# Recognition of a Corynebacterium DUF4926 domain by a minibinder

Target, a DUF4926 domain-containing protein from Corynebacterium: MPFNLFQTVRLTTDIPADESIDPPEPALSAGTTGTVVDLLDGTAYLVEFADDQGRTIALPALTEDQITRA

Starting design, a 94-residue minibinder: QREQAEEAWESFSEEEKEEGIEILEELFEENPELKERFEEYAEMAKNGGDDFSSEEKAEMRQDLLRLFFKVASDHPLPGNDKKLIVLIILLAFQ

In silico complex, binder last:
Amino acid sequence: MPFNLFQTVRLTTDIPADESIDPPEPALSAGTTGTVVDLLDGTAYLVEFADDQGRTIALPALTEDQITRA
Amino acid sequence: QREQAEEAWESFSEEEKEEGIEILEELFEENPELKERFEEYAEMAKNGGDDFSSEEKAEMRQDLLRLFFKVASDHPLPGNDKKLIVLIILLAFQ
């Protein structure tokens, strides 16, 4: 398992906005840091991205190759 | 994941755990959809937990996490409190 629960990770690629969900999630740039909050089935990770105030911006499911150690 | 979640939970002091639980209770009062969903899934797990596959439990867990983080998009929370609430959800549905 290359990433652990609550590990800080960094995007390796841009993630497009997702306006299909409520609330809509903005696009995220490569290099943005987030926190692993669920170790899915080992092929994906649920990652929380938050603003400076602690509000959650996005909660994408990301594959191992979309994140790296921060 | 259970072992990592248990280890993380044990790393918090009893005072920190109590604060996290109190904040979750306040969120339940302010966000009844979150409370109802959590209680529904907890009741299902209690009454038929052995009948649910690990994938079904993961879906319940992820549904609750998404609803919680939707609440957290409008409600700034300190990082430790956010982690404790995530841990409560993860440990309830392993």

The site on the target combined strand residues, including F6, V37, D38, L40, L46 and E48, with loop residues such as L5, E25, R55, T56 and L59. The binder met it mainly through helices 4 and 5, with further contacts from its N-terminus and helix 1. All structures and binding effects described here were computed rather than measured.

Each mutant carried one swap and was compared with the working design, the best sequence up to that point.

## Helix 5 and the loop after helix 4

The first mutant, V86I, lengthened a helix 5 side chain that rested against the target's F6. With this swap in place, the binder was predicted to bind about as well as before, and the starting sequence remained the working design. I86 kept F6 and also reached the target's V37, while a few contacts elsewhere were lost, including that of binder A8 with F6. There appeared to be room for another methylene group, but little reward for it.

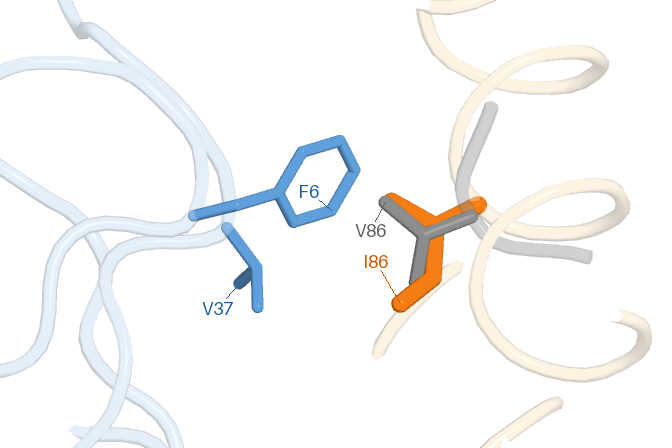
The V86I swap beside target F6 and V37, with the old side chain in gray, the new one in orange and target residues in blue. The close-ups each come from a single predicted structure, whose polar contacts are dashed; the text follows the consensus of the predictions, so the two can differ.

P76K replaced a binder loop proline that lay against the target's R55. When it was modeled, the stability of the complex was essentially unaffected, and the swap was not kept. K76 put a positive charge near R55, while binder S73 gained a hydrogen bond to the backbone of target T56. A flexible lysine may have softened the repulsion, or gains elsewhere may have offset it.

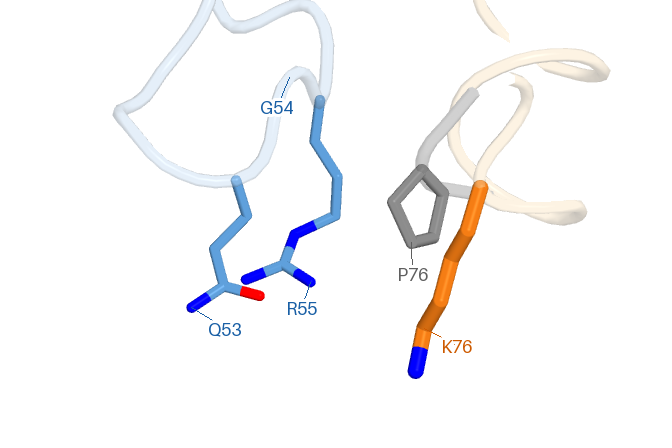
The P76K swap with target Q53, G54 and R55.

## Around the target's D38 and F6

R61Y removed the helix 4 arginine that formed a salt bridge with the target's D38. The swap was predicted to be roughly neutral for binding, and the working design stood. Y61 leaned against D38 without pairing with its charge. In this setting, contact from a broad ring may have made up for the lost ion pair.

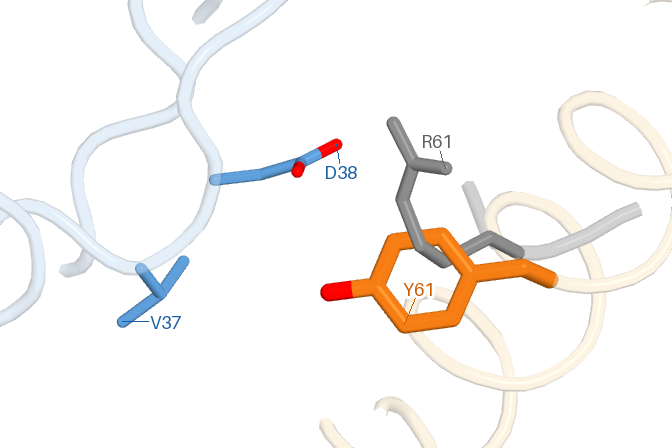
The R61Y swap with target V37 and D38.

L87Y put a phenol ring in place of a helix 5 leucine that touched the target's F6. This mutant was predicted to bind far worse and was discarded. Y87 still met F6, but binder A8 no longer did, and binder Q1 lost its close fit against target D38. The larger, more polar ring plausibly crowded the space around F6, although these modest contact changes did not fully explain so large a penalty.

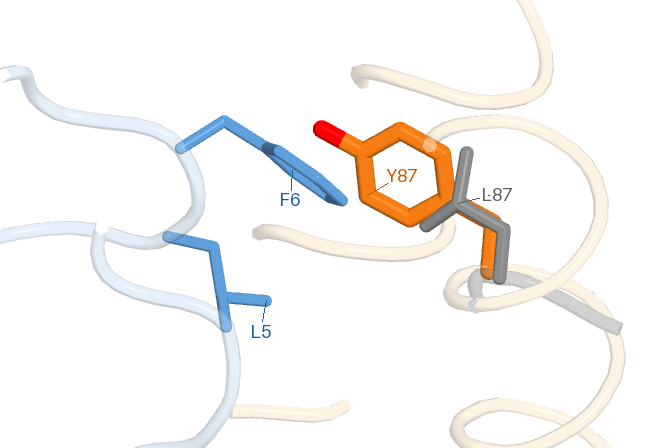
The L87Y swap with target L5 and F6.

R61H exchanged the arginine paired with target D38 for a shorter, mostly uncharged residue. In the model, the complex was destabilized, so R61 stayed. H61 touched D38 and formed a hydrogen bond with it, but binder L65 lost contact with target D38 and L46. Histidine may have offered too little of either arginine's charge or tyrosine's surface.

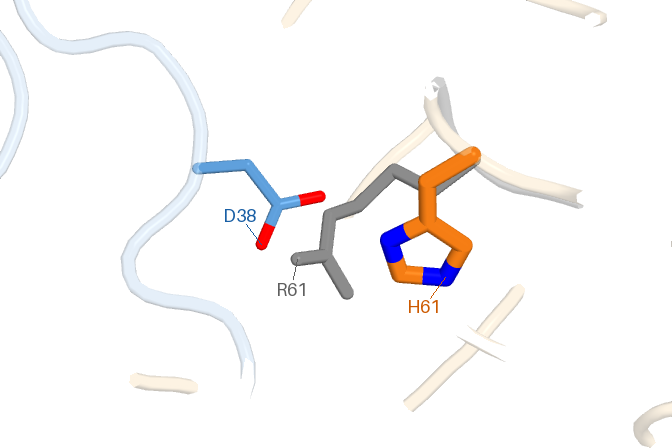
The R61H swap with target D38, the old binder laid onto the new pose.

## The target loop at R55 and T56

P76L placed a hydrophobic side chain where the binder's proline had touched target R55. It was expected to be neutral for binding and was not carried forward. L76 made the same contact, and, as with P76K, binder R66 gained a salt bridge to target E25 while binder K70 lost one to target D22. Since proline, lysine and leucine fared alike, this position probably contributed little specificity.

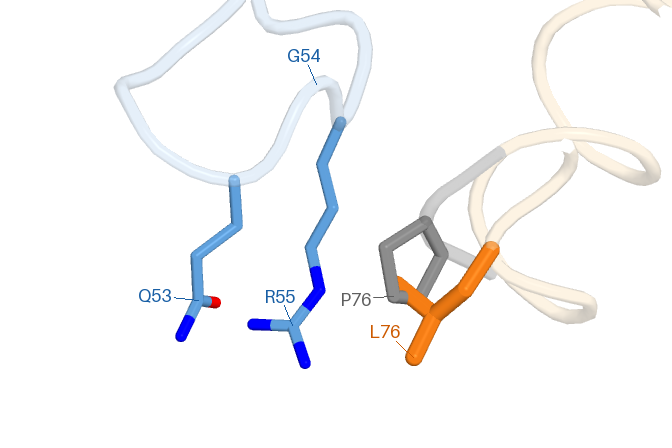
The P76L swap with target Q53, G54 and R55.

S73Y enlarged a small helix 4 residue that sat against the target's T56. With tyrosine in place, predicted binding was weaker, and the serine was retained. Y73 lay against target R55 instead of T56. The ring was probably too bulky for the spot where the helix approached this loop, and its new contact seemed a poor substitute.

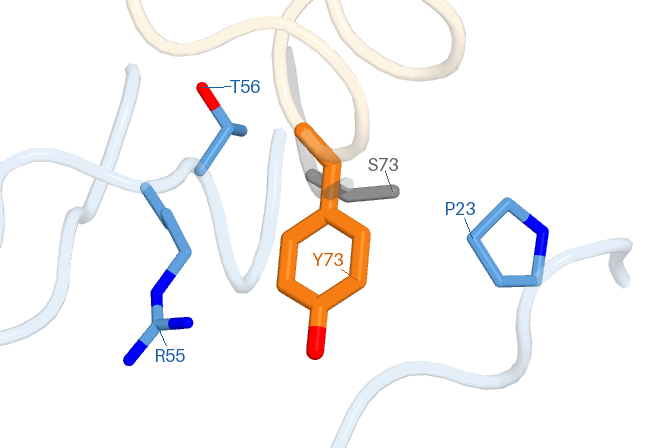
The S73Y swap with target P23, R55 and T56.

## Helix 4 across L46 and L59

Q62R lengthened, and added a positive charge to, a binder residue that had touched target L40. When it was modeled, the complex was stabilized, and this mutant became the working design. R62 lay along target L46 and donated a hydrogen bond to the backbone of target L59, a bond that binder R66 gave up. Binder S73 also gained a hydrogen bond to the backbone of target T56. Arginine likely suited the position because its aliphatic stem could cover a leucine while its guanidinium group reached a backbone carbonyl.

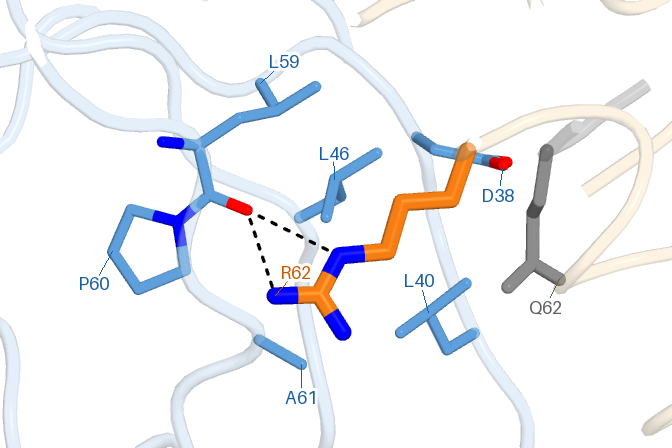
The Q62R swap with target D38, L40, L46, L59, P60 and A61.

F69I removed the binder's aromatic ring from among target V37, E48, T56 and L59. The swap was predicted to be severely detrimental to binding and was rejected. I69 still touched T56 and L59 but fell short of V37 and E48, and the hydrogen bond from binder S73 to T56 disappeared. Hydrophobicity alone was evidently insufficient: the long, flat ring probably filled a space that a β-branched side chain could not.

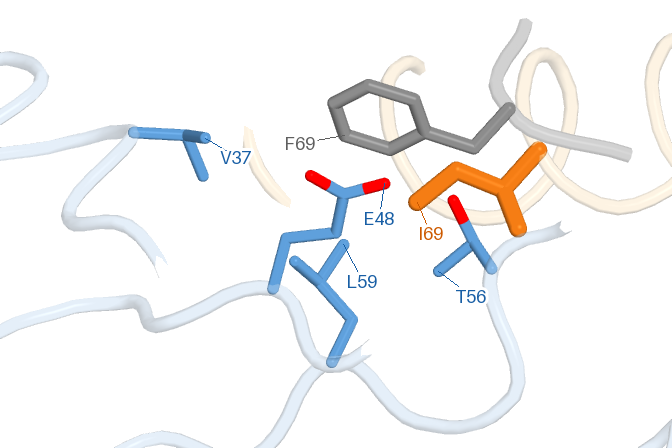
The F69I swap with target V37, E48, T56 and L59.

## Facing the target's E25

R66F replaced a binder arginine that, in the working design, formed a salt bridge with target E25. The mutant was predicted to bind about equally well and was not adopted. F66 settled against target P23 and L59, while binder R62 took up the salt bridge to E25. New nonpolar contact and a substitute charge partner plausibly balanced the loss.

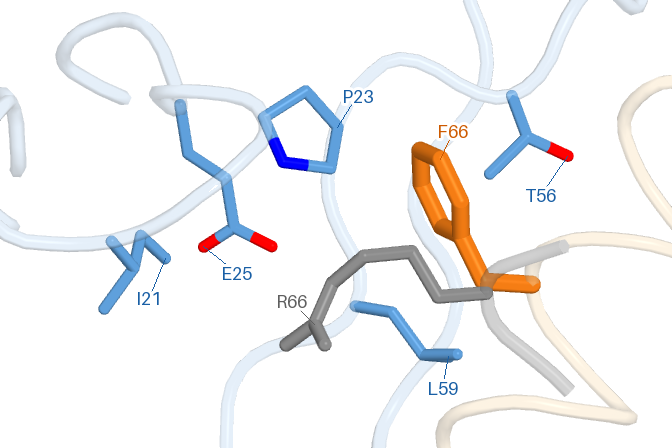
The R66F swap with target I21, P23, E25, T56 and L59.

R66K kept the positive charge of that same partner of target E25, but on a shorter side chain. The modeled complex was destabilized, and R66 remained. K66 touched target L59 without pairing with E25, and binder S73 lost its hydrogen bond to target T56. Binder K70 regained its salt bridge to target D22, apparently to little avail. Lysine seemed to supply neither the reach of arginine nor the nonpolar surface of phenylalanine.

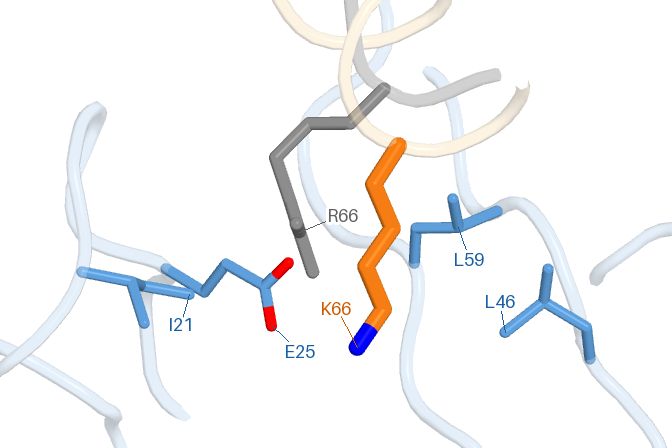
The R66K swap with target I21, E25, L46 and L59.

## The strand at D38 and L39

R61V put a short hydrophobic residue in place of the binder's salt-bridge partner for target D38. It was predicted to be detrimental to binding and was dropped. V61 only grazed D38, binder L90 lost contact with that aspartate, and binder R62 moved from target L46 to L40. Valine presumably left the carboxylate with neither a countercharge nor much cover.

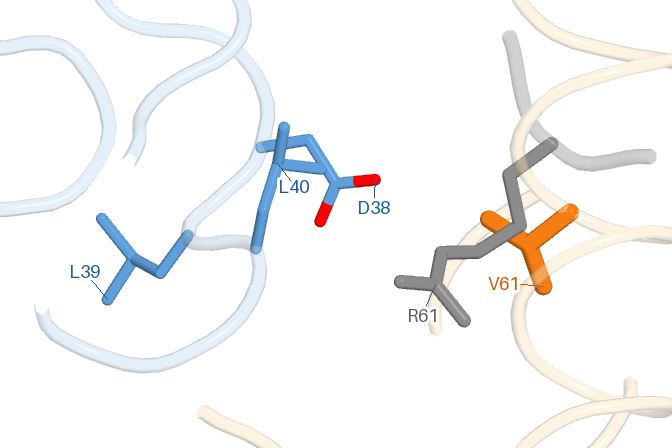
The R61V swap with target D38, L39 and L40.

Q4K altered a helix 1 glutamine that touched target N4 and L39 and formed hydrogen bonds to N4 and the backbone of L5. With lysine in place, the binder was predicted to bind better, and this mutant, carrying both Q62R and Q4K, became the working design. K4 retained only the contact with L39, so the contacts did not explain the improvement. Added positive charge near an acidic target may have helped, though no new salt bridge appeared.

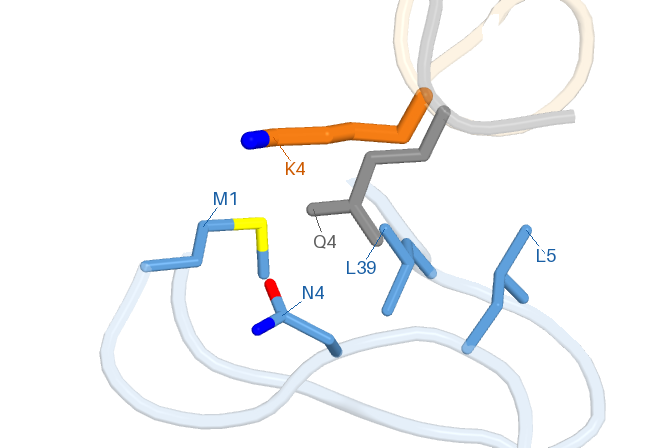
The Q4K swap with target M1, N4, L5 and L39.

R61Y was then tried in this background, again removing the salt bridge to target D38. This time the modeled complex was greatly destabilized, and the swap was rejected. Y61 still lay against D38, but the binder sat differently on the target. Binder K4 left target L39, binder S54 lost a hydrogen bond to target D41, and binder R62 traded target L46 for L40. The arrangement with K4 and R62 may have depended more on R61 to hold it in register. A swap tolerated in one sequence thus need not be tolerated in a close relative.

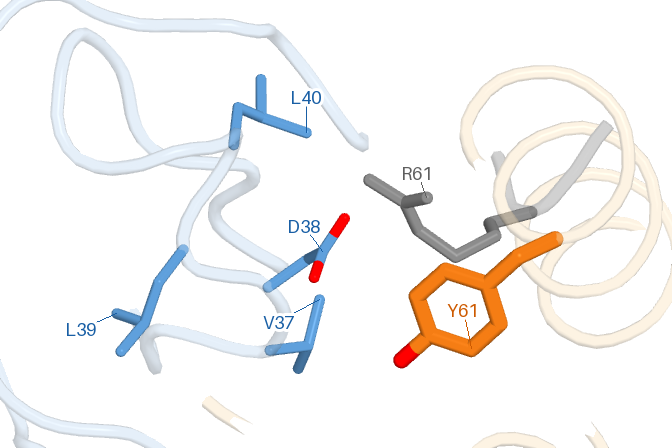
The R61Y swap with target V37, D38, L39 and L40.

## The F6 surface and helix 2

K83Q removed the charge from a helix 5 residue that rested against target F6. It was expected to be neutral for binding, and the working design was unchanged. Q83 touched F6 as the lysine had. The contact probably relied on the methylene groups common to both side chains rather than on the charged tip.

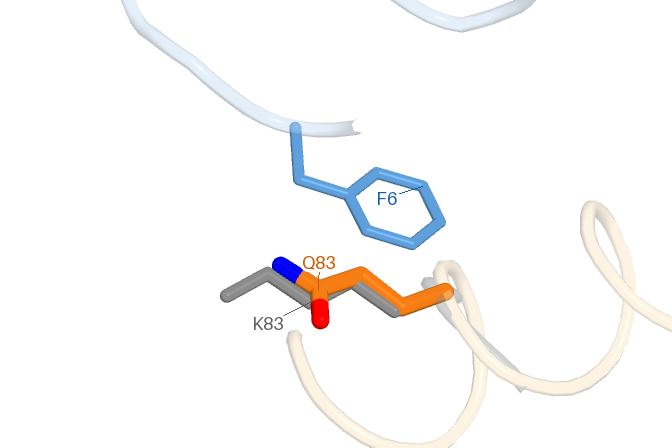
The K83Q swap with target F6.

E15G removed a helix 2 side chain that had no lasting contact with the target. Predicted binding stayed about the same, and the swap was not kept. G15 made no lasting contact either, consistent with a position outside the interface. Glycine generally weakens helices, however, so this result was no assurance about the binder's own stability.

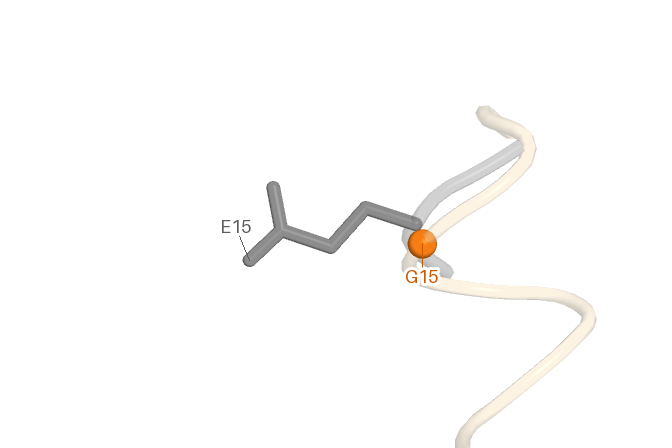
The E15G swap, with no target residue close enough to be drawn.

## What the target asked of a binder

The best design carried Q4K and Q62R. It was predicted to bind far better than the starting design, with a confidently modeled interface.

Final design: QREKAEEAWESFSEEEKEEGIEILEELFEENPELKERFEEYAEMAKNGGDDFSSEEKAEMRRDLLRLFFKVASDHPLPGNDKKLIVLIILLAFQ

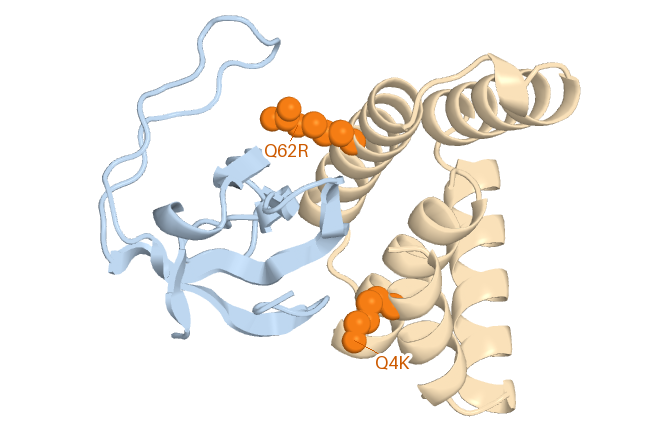
The whole final complex, with the target in pale blue, the binder in pale orange and the side chains that differ from the start as orange spheres.

The predictions favored an interface carried by helix 4, with the aromatic ring of binder F69 spanning target V37, E48, T56 and L59. Around it they favored long, basic side chains: binder R61 paired with target D38, R62 lying along L46 and bonding to the L59 backbone, and R66 paired with E25, although phenylalanine served about as well at 66. Binder K82 also paired with target E48, but was never varied. The models preferred lysine to glutamine at binder position 4, small serine to tyrosine at 73, and aliphatic residues at 86 and 87 against target F6. Positions 15, 76 and 83 tolerated the swaps tried.

The predictions argued most strongly against isoleucine at binder position 69, tyrosine at 87, and tyrosine at 61 once K4 and R62 were present. They also disfavored histidine or valine at 61 and lysine at 66, where keeping the charge alone did not preserve the modeled interaction.